# Reading a Helix Against a Helix-and-Loop Surface

The surface to cover is a patch where two helices and two loops of the target meet. It mixes greasy ground with charged and polar side chains, and one loop exposes backbone that a partner can hydrogen-bond to. The target is an archaeal dinitrogenase iron-molybdenum cofactor biosynthesis domain-containing protein, and the binder is a 68-residue minibinder. All structures and binding effects here are computed estimates from models; none has been tested at the bench.

Target sequence: MRFAIAVSGIKVSGPGEAGEILVYDMDESSKLLESYENPALTVLTARGIAMIKSVIDKGVEKLVISGIGDHAFEYAAGRIELLNGHGMSRDEVLAKILKGELEQVKVASHRVGHHHTHS

Starting binder sequence: PPSYKQQLTWIKYDVLVELLLKYGGQKITFEEFKELVRERFRQHGRSDEDFEVMWNEDGDELYAMFIQ

Here is the predicted structure of the unmutated complex.
Amino acid sequence: MRFAIAVSGIKVSGPGEAGEILVYDMDESSKLLESYENPALTVLTARGIAMIKSVIDKGVEKLVISGIGDHAFEYAAGRIELLNGHGMSRDEVLAKILKGELEQVKVASHRVGHHHTHS
Amino acid sequence: PPSYKQQLTWIKYDVLVELLLKYGGQKITFEEFKELVRERFRQHGRSDEDFEVMWNEDGDELYAMFIQ
Repeated sequence: MRFAIAVSGIKVSGPGEAGEILVYDMDESSKLLESYENPALTVLTARGIAMIKSVIDKGVEKLVISGIGDHAFEYAAGRIELLNGHGMSRDEVLAKILKGELEQVKVASHRVGHHHTHS
Repeated sequence: PPSYKQQLTWIKYDVLVELLLKYGGQKITFEEFKELVRERFRQHGRSDEDFEVMWNEDGDELYAMFIQ
């Protein structure tokens, strides 16, 4: 099983905002398989969707993020498990995820954007 | 198992990202975009009927997302 963490520096970040995506092998508990620059940074729109597609294409089953917009949530729902890492560092996520201590994201976390536009 | 509607939603967004990566920033008309999406639905193994169901419900919003 693979999981991913969206980060900006050491801090968990949003799917459209993170600088880097870290992919781990859950069976080996701490083995980093890959890190890559967030493809959301290369598109003008649908940034969170682009990021989520990138981890789905790598066989990721669980994704740790901080916040998510309506369209990205709709895309992810039923396709990949979203885990709430808001306010956590990468190291805190690693300590908690194998224990099942991260809460699932069950609704889009942000409804207010500039003029109520989401991506 | 995912519902028919959920499957179309997944493909719709897969196609949106694929087209943004390939044609993002290019001046693509609504009709050109529609044909690109239809062809990508075929590449994802979907009938033209599946495409029309998605397009009639979501096509305008999808184009709006592409050109923003």

On the target, the helices contribute Ile49, Ala50, Lys53, His71, Glu74 and Tyr75, while the loops contribute Val43, Thr45, Ala46, Ala77, Gly78 and Arg79. Helix 1 of the binder does most of the covering. Its Trp10 and Gln6 hydrogen-bond to the backbone of target Ala77, Tyr13 and Asp14 meet the polar helix residues, and Leu16, Val17 and Leu21 cover the greasy part. From helix 3, binder Glu61 hydrogen-bonds to target His71, and Met65 rests on His71 while its backbone hydrogen-bonds to target Thr45.

Each trial applies one or more changes to the parent, meaning the best design so far. A variant predicted to be better becomes the next parent; otherwise the parent stays.

## Trial 1: E61N with F66T

**Problem.** Two changes are made together in binder helix 3: Glu61 becomes asparagine and Phe66 becomes threonine. Assess whether the E61N, F66T variant is likely to gain or lose affinity for the target.

**Solution.** It is likely to lose affinity, by a plain margin in the prediction, so the parent stays. In the parent, Glu61 hydrogen-bonds to target His71, and Phe66 only grazes target Thr45. Neither replacement keeps a lasting contact. The missing hydrogen bond probably matters, since asparagine is shorter and uncharged, but the pair was tried together and the loss can't be assigned to one change.

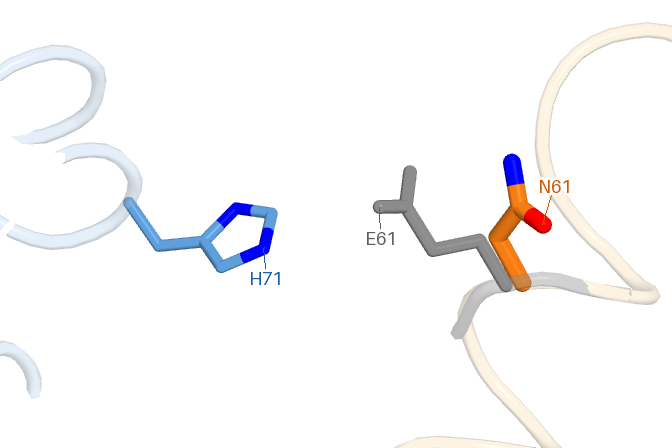
Close-up of E61N beside target His71, with the old side chain in gray, the new one in orange and the target residue in blue. Dashes in these pictures mark polar contacts in a single prediction; only those that persist from model to model count as bonds in the text.

## Trial 2: D58S

**Problem.** Asp58, also in binder helix 3, becomes serine, trading a negative charge for a small polar group. Is the D58S variant a stronger or weaker binder than the parent?

**Solution.** Neither; it is predicted to be about on par, and the parent stays. Asp58 has no lasting contact with the target, and Ser58 has none either. A position that faces no partner can plausibly lose its charge at little cost.

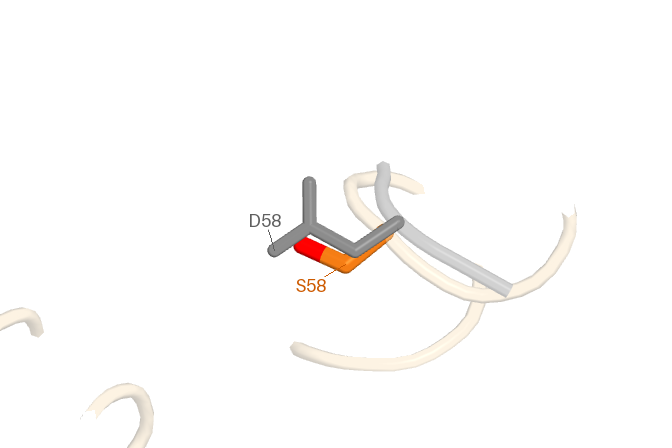
Close-up of D58S, where no target residue is close enough to be drawn.

## Trial 3: L20F

**Problem.** Leu20 sits toward the far end of binder helix 1. If the binder carried L20F, would its binding to the target get stronger?

**Solution.** No, it would weaken instead, and the predicted drop is large. The parent stays. Leu20 makes only light contact with target Val43, Thr45 and Ala46. With Phe20, the model can't place the binder on the target with any certainty, so there are no new contacts to read. The larger aromatic ring may simply be too bulky here.

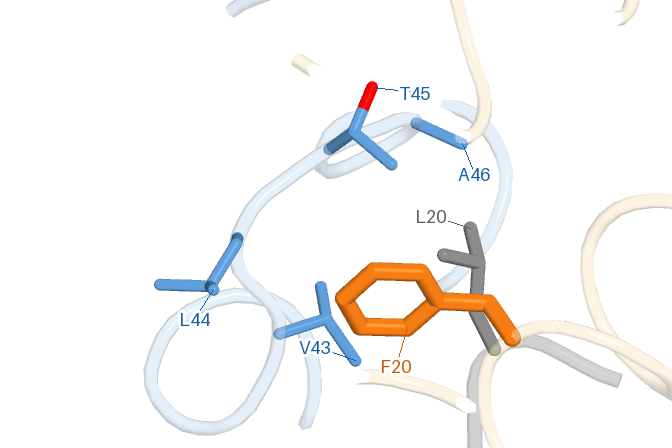
Close-up of L20F near target Val43, Leu44, Thr45 and Ala46.

## Trial 4: L20N

**Problem.** The same Leu20 now becomes asparagine, similar in size but polar. Is there any binding benefit from L20N?

**Solution.** None. It's a predicted liability, and a large one, so the parent stays. The light touches on target Val43, Thr45 and Ala46 give way to a complex the model can't settle. A polar amide is likely a poor match for the greasy side chains of Val43 and Ala46.

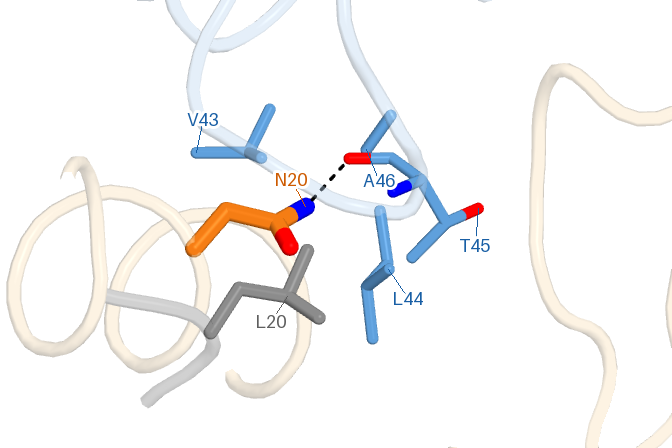
Close-up of L20N near target Val43, Leu44, Thr45 and Ala46.

## Trial 5: L16Y

**Problem.** Leu16, one helical turn before Leu20, becomes tyrosine. Assess whether the L16Y variant is likely to gain or lose affinity for the target.

**Solution.** It is likely to lose affinity, and by a large predicted margin; the parent stays. Leu16 lies against target Ala46, a small nonpolar partner. With Tyr16 the predicted docking becomes unreliable. The added size, the hydroxyl group or both may be unwelcome against this loop.

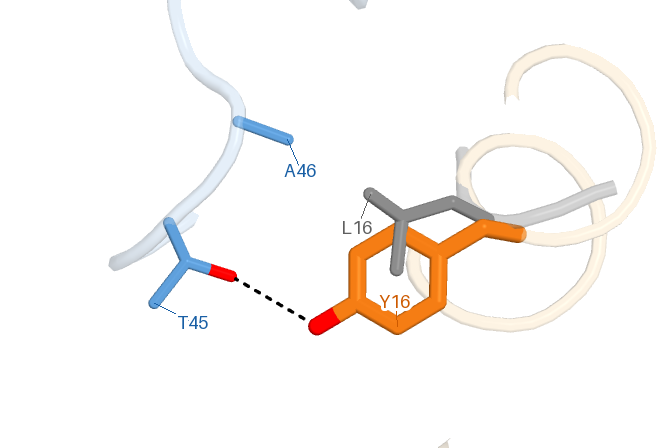
Close-up of L16Y near target Thr45 and Ala46.

## Trial 6: T9W

**Problem.** Thr9, near the start of binder helix 1, becomes tryptophan, the largest of the side chains. Is the T9W variant a stronger or weaker binder than the parent?

**Solution.** Weaker, and far weaker in the prediction, so the parent stays. Thr9 is in contact with target Glu74. Trp9 leaves the model without a trustworthy arrangement of the two proteins. Replacing a small side chain with such a large one probably crowds this spot.

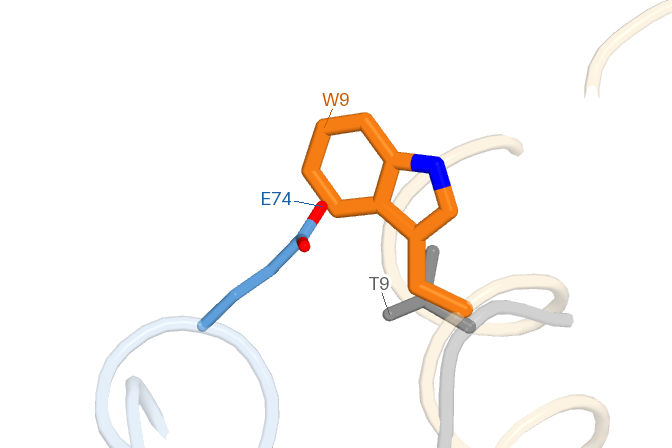
Close-up of T9W beside target Glu74.

## Trial 7: W10Y with L21F

**Problem.** Two changes land on binder helix 1: Trp10 becomes tyrosine, and Leu21 becomes phenylalanine. If the binder carried W10Y and L21F, would its binding to the target get stronger?

**Solution.** Yes, it is predicted to get stronger, by a plain margin, and this variant becomes the parent. Tyr10 keeps the hydrogen bond to the backbone of target Ala77 and the contact with Arg79, but gives up Gly78. Phe21 holds on to target Val43 and reaches Pro39 and Ala50 as well. Meanwhile, binder Gln6 loses its hydrogen bond to Ala77. The wider nonpolar contact of Phe21 is a plausible source of the gain, though the two changes aren't separated.

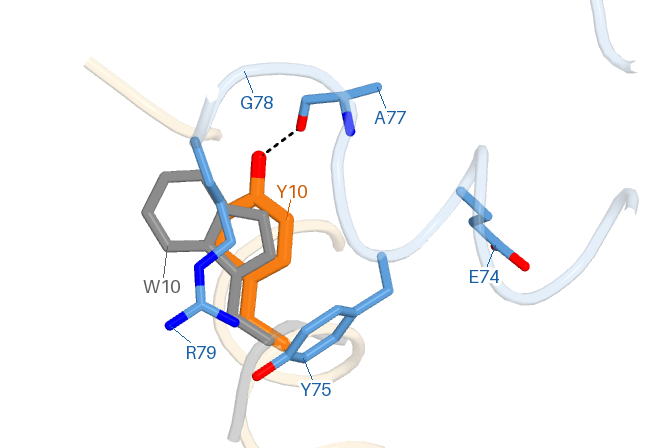
Close-up of W10Y near target Glu74, Tyr75, Ala77, Gly78 and Arg79.

## Trial 8: L20A

**Problem.** Leu20 becomes alanine in the new parent, cutting the side chain down to a single methyl group. Is there any binding benefit from L20A?

**Solution.** None. It's a liability in the prediction, and a large one; the parent stays. Leucine's light contacts with target Val43, Thr45 and Ala46 are replaced by a complex with no dependable placement. Less nonpolar surface could be the cause, but those contacts were slight to begin with, so they explain such a large drop poorly.

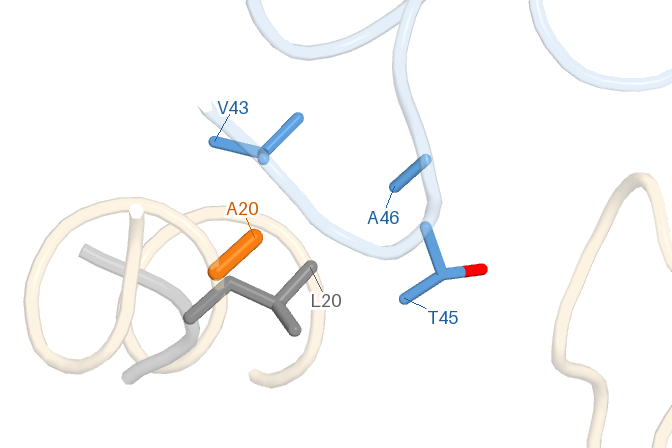
Close-up of L20A near target Val43, Thr45 and Ala46.

## Trial 9: N56K

**Problem.** Asn56, in binder helix 3, becomes lysine, which brings in a positive charge. Assess whether the N56K variant is likely to gain or lose affinity for the target.

**Solution.** It is likely to gain affinity, by a plain predicted margin, and it becomes the parent. Neither Asn56 nor Lys56 has a lasting contact with the target, so the interface offers no explanation for the gain.

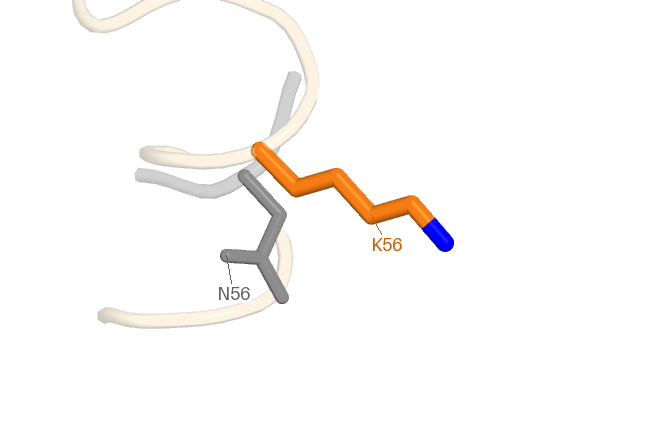
Close-up of N56K, where no target residue is close enough to be drawn.

## Trial 10: F21H with E61L

**Problem.** Phe21 in binder helix 1 becomes histidine, and Glu61 in helix 3 becomes leucine. Is the F21H, E61L variant a stronger or weaker binder than the parent?

**Solution.** Weaker, by a large predicted margin, and the parent stays. Phe21 covers target Pro39, Val43 and Ala50; His21 keeps only Val43. Glu61 hydrogen-bonds to target His71, whereas Leu61 can't do so through its side chain and merely brushes that residue. Both losses probably hurt, but their shares are unknown.

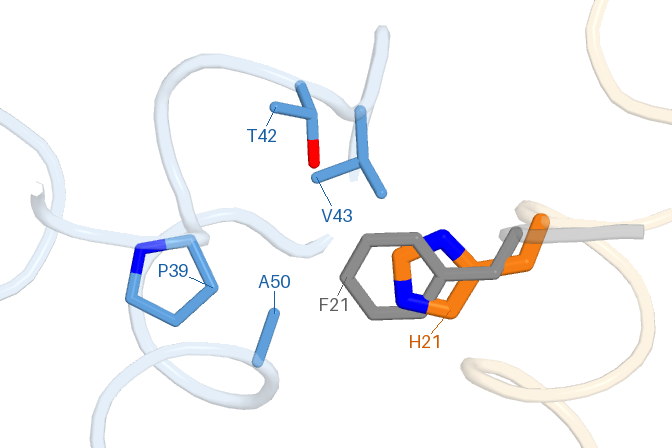
Close-up of F21H near target Pro39, Thr42, Val43 and Ala50.

## Trial 11: L20A, on the parent with Lys56

**Problem.** Leu20 again becomes alanine, this time with Lys56 already in the binder. If the binder carried L20A, would its binding to the target get stronger?

**Solution.** Yes, this time it is predicted to get stronger, by a plain margin, and the variant becomes the parent. Ala20 sits firmly against target Thr45, and binder Glu61 adds direct packing on His71. There are losses too: Asp14 gives up its contact with Lys53 and its salt bridge with Arg79, and Gln68 leaves Thr45. The only difference from the earlier L20A trial is Lys56, which doesn't touch the target, so the contacts don't explain the reversal. The benefit deserves caution.

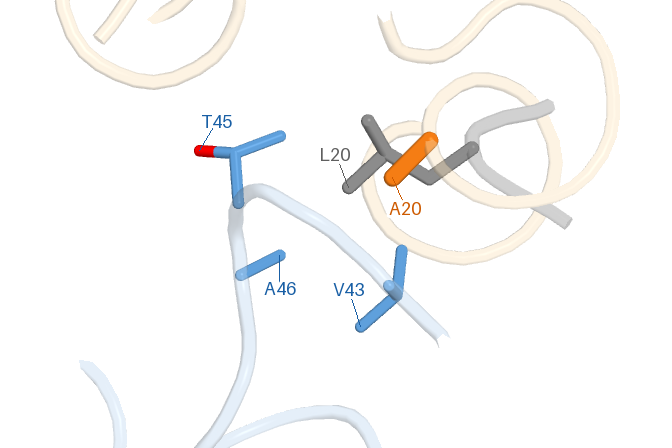
Close-up of L20A near target Val43, Thr45 and Ala46.

## Trial 12: Y10S

**Problem.** Tyr10 in binder helix 1 becomes serine, which keeps a hydroxyl but loses the aromatic ring. Is there any binding benefit from Y10S?

**Solution.** None. It's a liability, with a large predicted loss, and the parent stays. Tyr10 hydrogen-bonds to the backbone of target Ala77 and lies on Arg79; Ser10 keeps only the Arg79 contact. Asp14 regains its salt bridge with Arg79 and its contact with Lys53, yet this doesn't rescue the prediction. Serine is probably too small to replace what tyrosine provides.

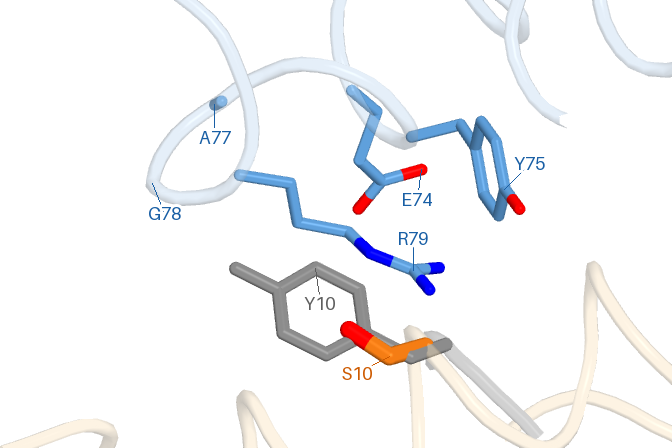
Close-up of Y10S near target Glu74, Tyr75, Ala77, Gly78 and Arg79.

## Trial 13: D14F

**Problem.** Asp14, in the middle of binder helix 1, becomes phenylalanine. Assess whether the D14F variant is likely to gain or lose affinity for the target.

**Solution.** It is likely to lose affinity, with a large predicted drop; the parent stays. Asp14 hydrogen-bonds to target Tyr75. Phenylalanine has neither the charge nor the polar atoms to do that, which likely counts against it, and the model finds no convincing way to seat the variant.

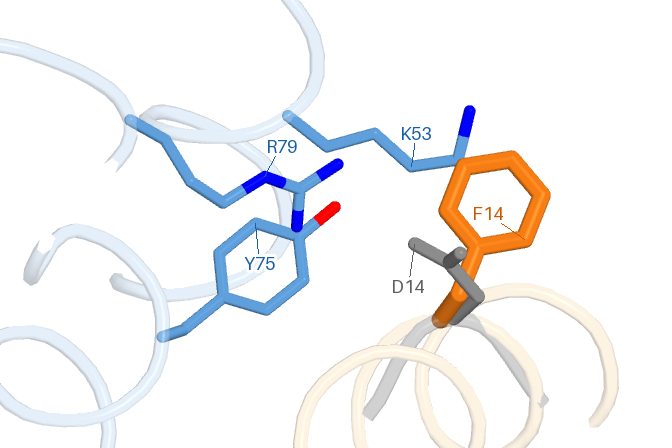
Close-up of D14F, laid onto the earlier design's pose, near target Lys53, Tyr75 and Arg79.

## Trial 14: Y13F

**Problem.** Tyr13 in binder helix 1 becomes phenylalanine, a change that removes just the hydroxyl group. Is the Y13F variant a stronger or weaker binder than the parent?

**Solution.** Weaker, and by a large predicted margin, so the parent stays. Tyr13 touches target Ile49, His71, Glu74 and Tyr75, and hydrogen-bonds to His71 and Glu74. Phe13 keeps the ring but can't make those hydrogen bonds, and the predicted complex loses its definition. The hydroxyl is probably essential to this contact.

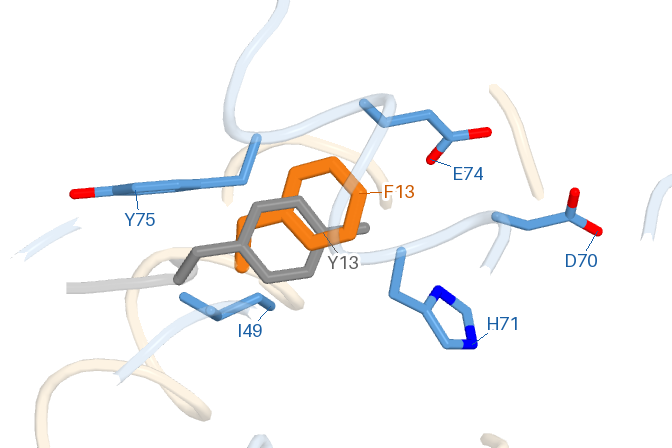
Close-up of Y13F near target Ile49, Asp70, His71, Glu74 and Tyr75.

## Trial 15: V17H

**Problem.** Val17, one turn after Tyr13 on binder helix 1, becomes histidine. If the binder carried V17H, would its binding to the target get stronger?

**Solution.** No, it is predicted to weaken instead, and severely; the parent stays. Val17 nestles against target Ile49, Ala50 and Lys53. His17 yields no reliable docked arrangement. A larger, polar ring is likely a poor replacement for a compact nonpolar side chain beside Ile49 and Ala50.

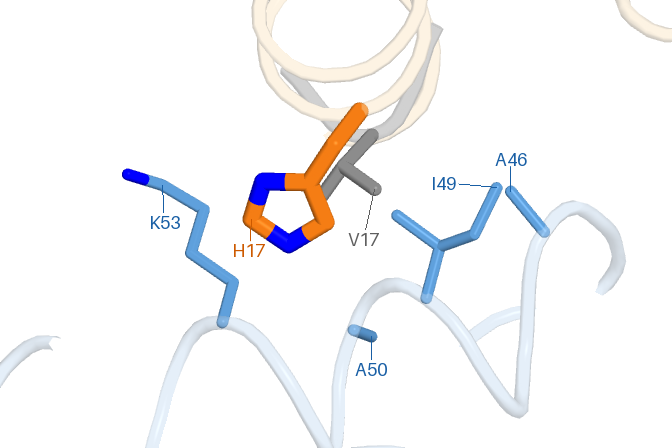
Close-up of V17H near target Ala46, Ile49, Ala50 and Lys53.

## Trial 16: A20N

**Problem.** Ala20 in binder helix 1 becomes asparagine. Is there any binding benefit from A20N?

**Solution.** None. It's a liability, with a large predicted loss, and the parent stays. Ala20 rests on target Thr45, while Asn20 leaves the complex without a believable placement. As with asparagine in place of leucine here, the polar amide seems poorly suited to this spot.

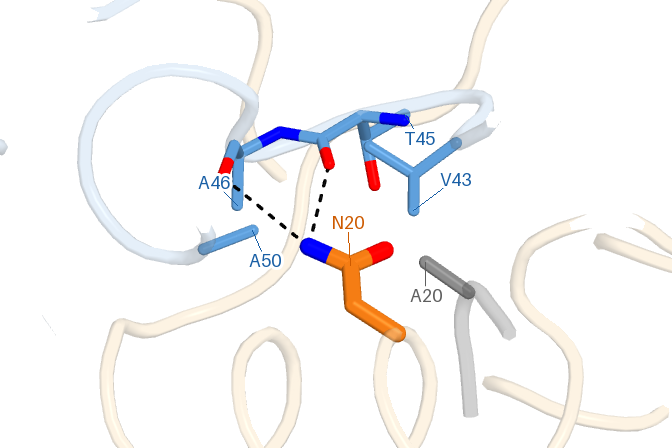
Close-up of A20N near target Val43, Thr45, Ala46 and Ala50.

## The best design

The parent from Trial 11 remains the overall best. It carries W10Y, L20A, L21F and N56K, and is predicted to bind far better than the starting design.

Final binder sequence: PPSYKQQLTYIKYDVLVELAFKYGGQKITFEEFKELVRERFRQHGRSDEDFEVMWKEDGDELYAMFIQ

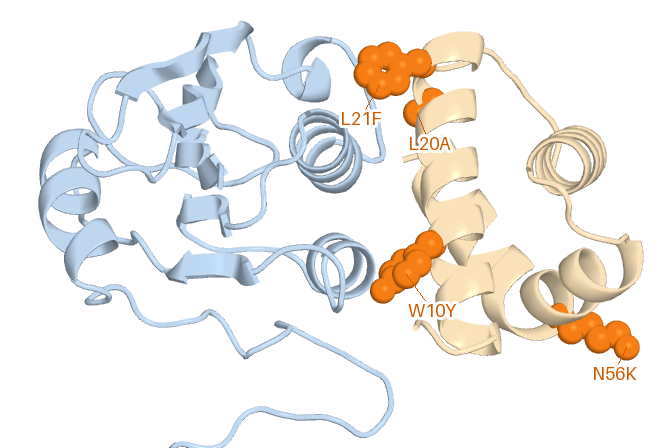
The whole final complex, with the target in pale blue, the binder in pale orange and the side chains that differ from the start as orange spheres.

## What this target wants from a binder

The predictions favor a helix with a polar, hydrogen-bonding side and a compact, greasy side. Tyrosine at position 13 should keep its hydroxyl for target His71 and Glu74, and aspartate at 14 should stay to meet Tyr75. At 10, an aromatic side chain that reaches the backbone of Ala77 looks valuable: serine fails there, while tyrosine's edge over tryptophan is unproven because it arrived with L21F.

On the greasy side, leucine at 16 and valine at 17 are favored against Ala46, Ile49 and Ala50. Phenylalanine at 21 looks promising for covering Pro39, Val43 and Ala50, though both trials there included a second change. Position 20 is delicate: phenylalanine and asparagine both fare badly, and alanine helps only in the parent with Lys56. Threonine at 9 is better left small.

From helix 3, glutamate at 61 appears to suit His71, although both of its replacements were tried alongside other changes. Met65 also contacts His71 and was never varied. Lysine at 56 is favored for reasons the contacts don't show, and position 58 tolerates serine.

What to avoid, then, is bulk at 9, polar groups at 17 and 20, and any change that strips the hydrogen-bonding groups from 13 or 14.